Researcher: The target is a peptidoglycan-binding domain-containing protein from an unclassified Nostoc.

Target sequence: MNRFNGLQLGDSGLRVKQLQQQLKDIGLYTDAIDGKLSESVKNAIVNFQTSKKMQADGIVGIKTWVALLWI

Starting nanobody, numbered sequentially along the chain: DVQLVESGGGLVQAGGSLRLSCAASGFTFSDYDMYWGRQAPGKGREWVSGISPDSSETAYASSVKGRFTISRDNAKNTLYLQMNNLKPEDTALYYCVKLQLYDDDSDEGPKFTLYWGQGTQVTVSS

Co-folded model of the target and the binder:
């Protein structure tokens, strides 16, 4: 199911592939770019959110996308 | 083709207000997060605000929180930024921004970028 407000554990698709690629580019995700938001992707999201002193909920909403892409 | 056209900028005195609009076309506007960004003279681009498709989540850069309000009208495919209590440091080119998905079947796979409009100038004088 496509979520308008955030990607989270269990989601899949092209937006997840792009998230995986961004996390891989910054060194937080090392597994395949398979388009599945697995536990390892969630852990990478949580690690990123923690490093930016954000709420580390493993959900990629507006603030997390901004931090990943803006700059 | 995706098109984002900003308007509503101008010259305003400090303490004043402006309302920016962004007319969107070429995609299903109601499916996307939308953002405002800005670039002041001699500085890099800065995120200003963002809003979810149904407006249930909004977020602001700390420099504008409490003064700026993002909103959208999905029936009109339009994004808005209400700017109150403007300061000289708000002087910038303001951009409407969306997350752009490129489905490119080349060796590098799909790509994800920010699509920026052309911008509308806001100048705040003392």

Modeller: All the structures and effects here are a structural model's predictions, unverified by measurement.

Researcher: Is the nanobody variant with G50→R and I51→S worth pursuing for binding?

Modeller: No, it is predicted to bind worse. Both CDR2 residues originally just graze target I62, and the variant has no reliable placement on the target. A long, charged arginine may fit poorly where glycine sat, though losing the isoleucine could also matter. The starting design remains the parent sequence.

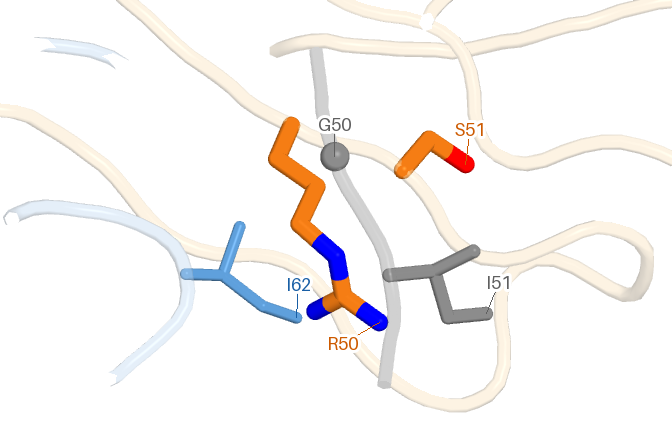
G50→R and I51→S beside target I62, with old side chains in gray, new ones in orange and target residues in blue. Each close-up shows one of several predicted models, with close polar atoms joined by dashes; a bond that most other predictions lack is treated as absent in the text.

Researcher: Do Y35→L, A59→P, E108→P and F112→P improve binding, or are they a liability?

Modeller: They improve predicted binding, and all four enter the parent sequence. In CDR1, L35 keeps the tyrosine's contacts with target V66 and W70 but gives up I62. P59 still lies against target I62 and K63, P112 against Q18 and L69, and position 108 still has no lasting contact. Elsewhere, binder R45 gains a backbone hydrogen bond to target W70, K111 gains a salt bridge to D25, and L101 trades Q18 for W65. The prolines may stiffen the loops helpfully, but no mutation can take the credit alone.

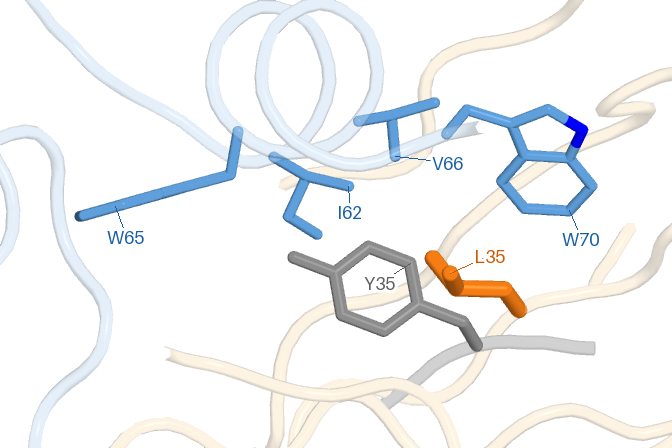
Y35→L with target I62, W65, V66 and W70.

Researcher: Do P59→A and K111→F hurt the nanobody's binding?

Modeller: Yes, they are predicted to hurt, so neither is kept. Alanine at 59 retains target K63 but loses I62. Phenylalanine at 111, in CDR3, cannot form the salt bridge to target D25 and only brushes Q18. Binder Y102 gains contact with Q18, apparently too little to compensate.

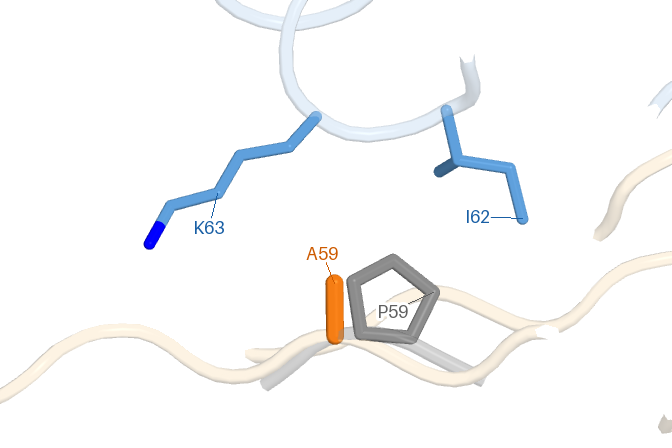
P59→A with target I62 and K63.

Researcher: Do L35→Y, P59→A, Y102→D and K111→F render it less effective at binding?

Modeller: Yes, far less effective in the prediction, with no dependable bound arrangement. This step repeats the previous pair, so the extra damage probably comes from the other two mutations. They put a larger ring back where L35 meets target V66 and W70, and a negative charge where Y102 makes a backbone hydrogen bond to target Q18.

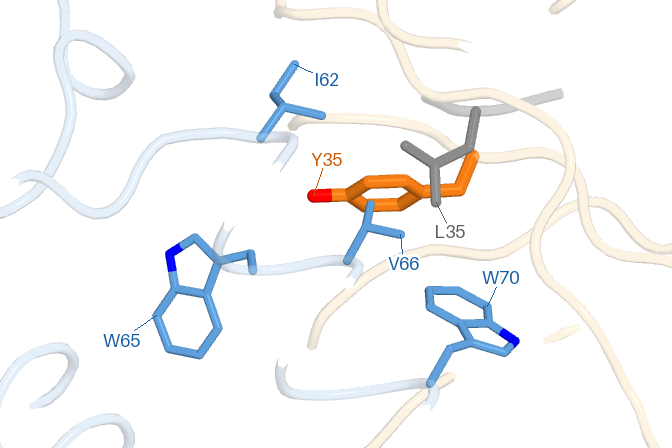
L35→Y with target I62, W65, V66 and W70.

Researcher: Tell me what Y32→K and E57→D do to affinity for the target.

Modeller: They leave predicted affinity about unchanged, and the parent sequence stands. Neither residue at 32 engages the target steadily. E57 touches target G61 and I62 and hydrogen-bonds to the I62 backbone, while the shorter aspartate keeps only the I62 contact. That hydrogen bond therefore seems dispensable.

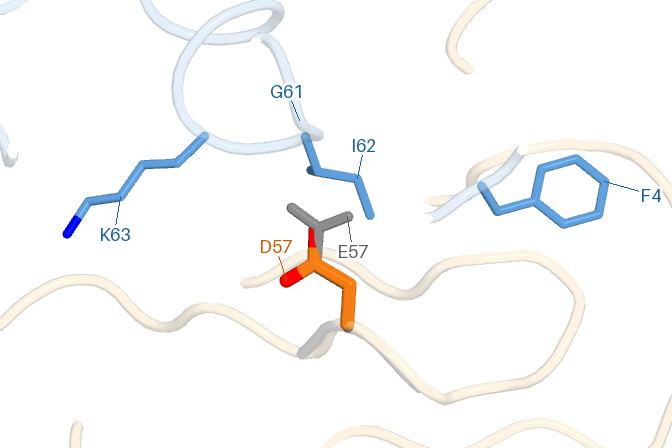
E57→D with target F4, G61, I62 and K63.

Researcher: Is the variant with L35→I and P112→L worth pursuing?

Modeller: No, it is expected to bind worse. I35 meets the same target V66 and W70 as leucine. L112 keeps target Q18 and L69 and adds W65, but binder L101 loses W65. The leucine may simply displace a neighbor while giving up proline's rigidity, although isoleucine's different branching could also be responsible.

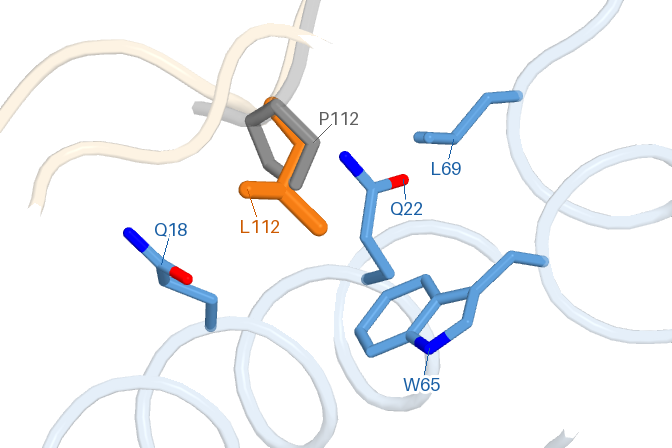
P112→L with target Q18, Q22, W65 and L69.

Researcher: Do S52→L, E57→M, Y102→N and D103→Q improve binding, or are they a liability?

Modeller: They are a predicted liability and are dropped. L52 settles against target I62, which serine only skimmed, but M57 loses all the glutamate's contacts with G61 and I62. N102 preserves the backbone hydrogen bond to target Q18. Position 103 goes from faint contact with target N2, L14 and R15 to R15 alone. Disengaging 57 entirely is a plausible cost, though it isn't isolated.

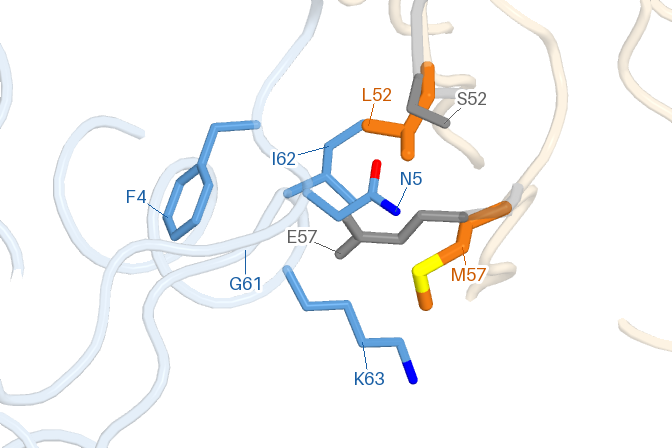
E57→M and S52→L with target F4, N5, G61, I62 and K63.

Researcher: Do D104→S and L114→K hurt binding?

Modeller: Yes, modelled binding suffers, so the parent sequence stays. Position 104 grazes target L14 either way. L114 rests on target W70, whereas lysine makes no steady contact, perhaps because its charge favors water. Binder Y95 and V97 pick up W70, but the salt bridge from K111 to target D25 disappears, as does E57's contact with G61.

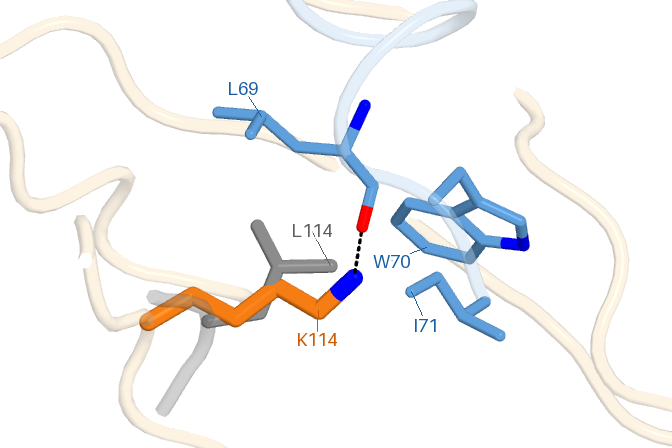
L114→K with target L69, W70 and I71.

Researcher: Do P59→W and Y102→P render the nanobody less effective at binding?

Modeller: No, it is predicted to be more effective, and both join the parent sequence. W59 offers a broader surface to the same target I62 and K63. P102 exchanges a backbone hydrogen bond to target Q18 for close contact with R15, Q18 and W65.

The nanobody also shifts on the target. Its D33 leaves I62 for a salt bridge with R3, L99 reaches V66, and D104 hydrogen-bonds to the R15 backbone, while W47 loses K63 and E57 loses G61. The gain may come from this repositioning as much as from either side chain.

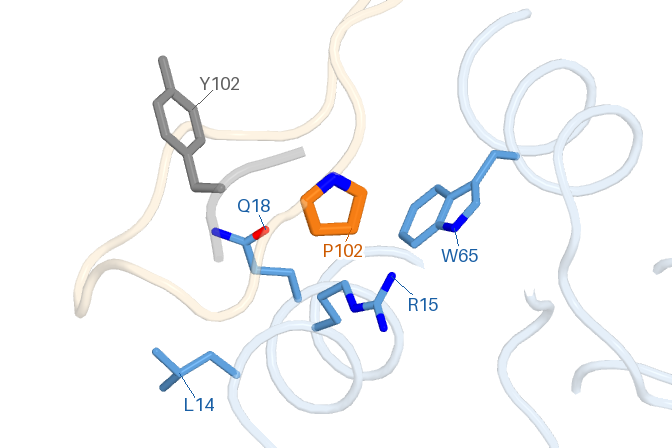
Y102→P with target L14, R15, Q18 and W65.

Researcher: Tell me what P53→Q and T113→L do to affinity.

Modeller: They lower predicted affinity sharply and are discarded. P53 sits against target R3, which glutamine hardly reaches, and position 113 only brushes target L69 in either form. Binder L99 gains target I62, while D107 loses L14. These modest changes don't explain so large a drop, though proline may be holding CDR2 in shape.

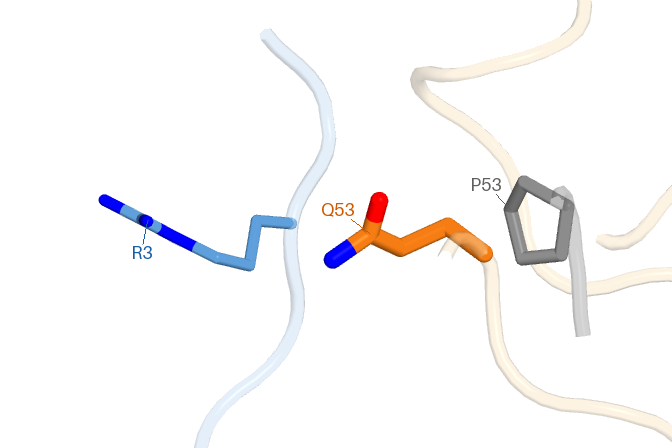
P53→Q with target R3.

Researcher: Is the variant with P53→Y and L114→Y worth pursuing?

Modeller: No, predicted binding is much worse, and the model cannot place it convincingly. The mutations remove proline from beside target R3 and leucine from against L69 and W70. Two bulky rings may not fit there, but their effects can't be separated.

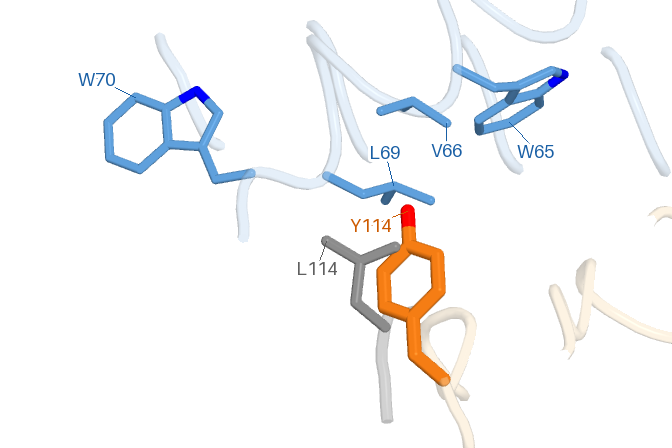
L114→Y with target W65, V66, L69 and W70.

Researcher: Do D33→Y and V97→I improve binding, or are they a liability?

Modeller: They improve computed binding, and both are carried forward. Y33 gives up the salt bridge to target R3, but its ring lies against F4 and I62 and it hydrogen-bonds to the F4 backbone. I97, one carbon larger than valine, turns a glancing touch on target W70 into firm contact. Binder L99 loses target V66. Covering more nonpolar surface plausibly outweighs the lost charge pair.

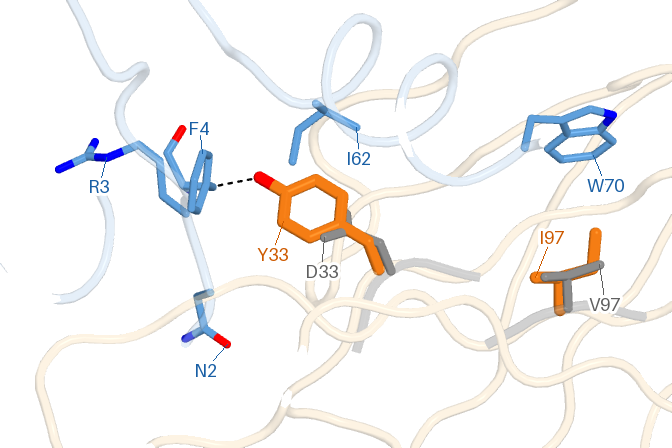
D33→Y and V97→I with target N2, R3, F4, I62 and W70.

Researcher: Do D31→L, W59→Q, S106→Y and L114→K hurt binding?

Modeller: Yes, severely in the prediction, leaving no trustworthy complex, so none is kept. Binder D31 and S106 had little or no contact. The likelier culprits are the polar replacements for W59, which covers target I62 and K63, and L114, which covers L69 and W70.

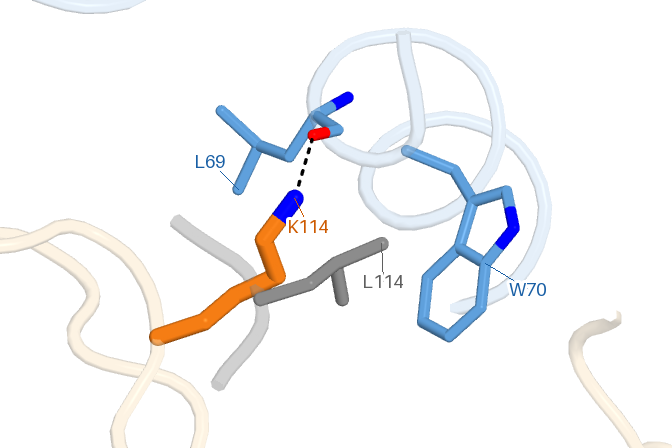
L114→K with target L69 and W70.

Researcher: Do P110→H and K111→N render the nanobody less effective at binding?

Modeller: Yes, it is expected to be far less effective, and the parent sequence stands. P110's backbone hydrogen-bonds to target Q18, whereas histidine has no stable contact. Position 111 now only skims Q18 with either residue. Binder P102 also loses Q18, and D104 loses its hydrogen bonds to the target L14 and R15 backbone. Losses spread along CDR3 suggest that proline helps organize the loop.

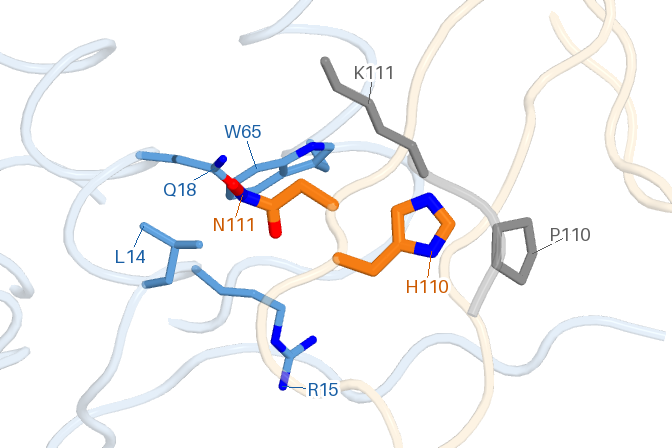
K111→N and P110→H with target L14, R15, Q18 and W65, the old binder laid onto the new pose.

Researcher: Tell me what Y33→G and D104→E do to affinity.

Modeller: They greatly lower predicted affinity and are set aside. Glycine loses everything Y33 did at target F4 and I62. E104 keeps the contact and salt bridge with target R15, but not aspartate's hydrogen bonds to the L14 and R15 backbone. Binder L101 loses I62, P102 loses F4 and D107 loses L14, while L99 regains V66. The tyrosine may support its neighbors as well as making its own contacts.

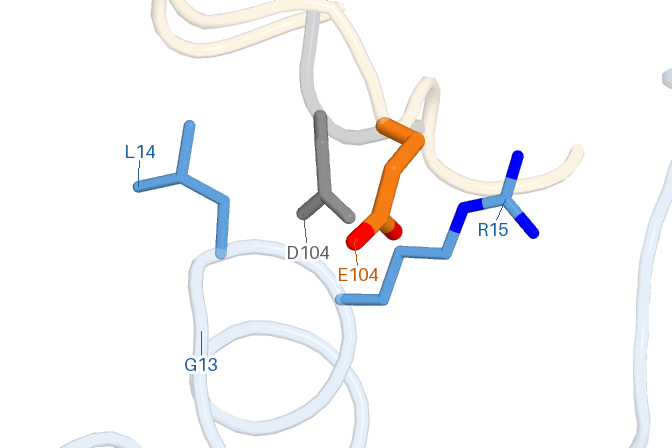
D104→E with target G13, L14 and R15.

Researcher: Is the variant with Y33→I and P53→G worth pursuing?

Modeller: No, it is modelled to bind far worse. I33 retains target I62 but neither touches nor hydrogen-bonds to F4. G53 hardly reaches target N2, the proline's current partner. Binder W47 gains K63 and V66, yet L101 again loses I62, P102 loses F4, and D104 loses its bond to the L14 backbone. Hydrophobicity alone may not suffice at 33, though a more flexible CDR2 could share the blame.

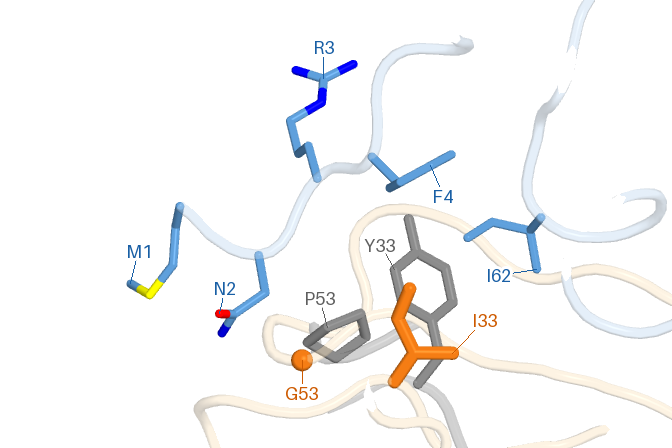
Y33→I and P53→G with target M1, N2, R3, F4 and I62.

Researcher: Do L99→N, L101→Y, D107→Y and K111→S improve binding, or are they a liability?

Modeller: They are a major predicted liability, with no credible binding position, and are not kept. L101 nestles among target F4, I62 and W65, where tyrosine may be too large. D107's contact with target L14 is also at stake, while L99 and K111 touch the target only lightly. Any of the four could contribute.

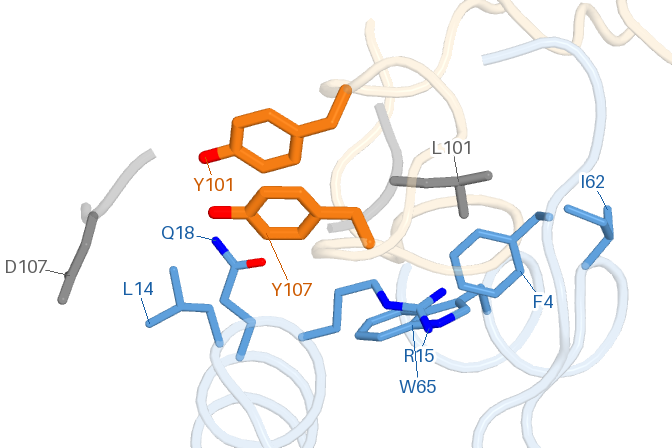
L101→Y and D107→Y with target F4, L14, R15, Q18, I62 and W65, the variant laid onto the earlier design's pose.

Researcher: Do P102→G and D107→E hurt binding?

Modeller: No, predicted binding is essentially unchanged, and the parent sequence stays. G102 swaps proline's contacts with target F4, R15, Q18 and W65 for a backbone hydrogen bond to R15. E107 only grazes target L14, and D104 loses its bonds to the L14 and R15 backbone. Binder L99 takes over target I62 from L101. The contacts don't explain why so much loss is tolerated.

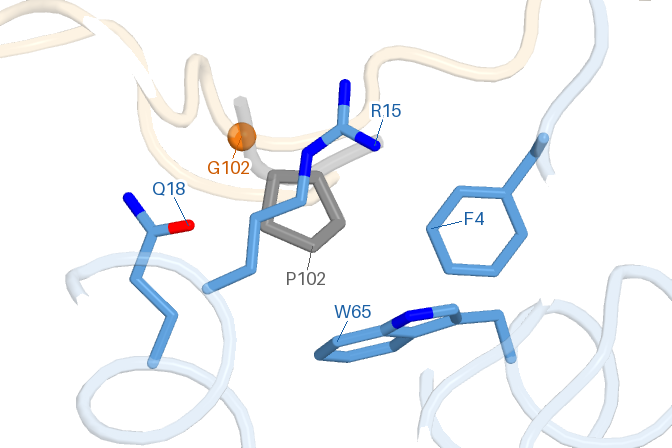
P102→G with target F4, R15, Q18 and W65.

Researcher: Which design comes out best overall?

Modeller: The current parent sequence, predicted to bind far better than the start, with a confidently modelled interface. It carries D33→Y, Y35→L, A59→W, V97→I, Y102→P, E108→P and F112→P.

Final sequence: DVQLVESGGGLVQAGGSLRLSCAASGFTFSDYYMLWGRQAPGKGREWVSGISPDSSETWYASSVKGRFTISRDNAKNTLYLQMNNLKPEDTALYYCIKLQLPDDDSDPGPKPTLYWGQGTQVTVSS

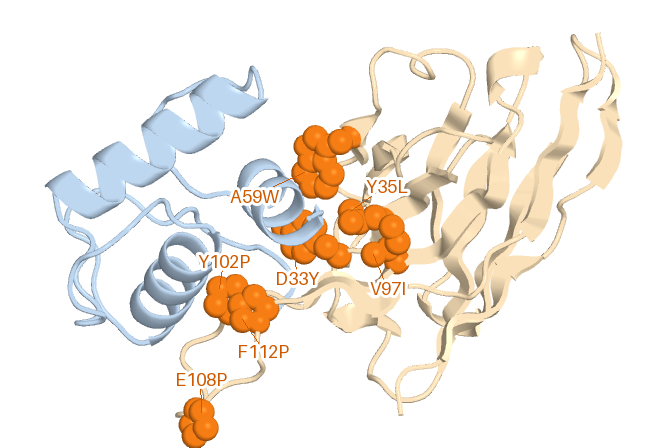
The final complex, with the target pale blue, the binder pale orange and side chains that differ from the start as orange spheres.

Researcher: What does this target want from a binder?

Modeller: The predictions favor nonpolar cover for the target's helical patch of I62, W65, V66, L69 and W70. Aliphatic binder residues L35, I97, L101 and L114 supply it, with W59 over target I62 and K63, and framework R45, W47 and W116 around W70. At binder position 33 they favor tyrosine, which bridges target F4 and I62 and adds a hydrogen bond.

They also favor prolines at binder positions 53, 110 and 112, possibly for loop shape. Binder P102 and D104 engage target R15, although glycine at 102 and the loss of D104's backbone bonds can be tolerated.

Changes to avoid include lysine or tyrosine at 114, glycine or isoleucine at 33, tyrosine at 101, and replacing those three prolines. Every step combines mutations, so these preferences are inferences from groups of changes.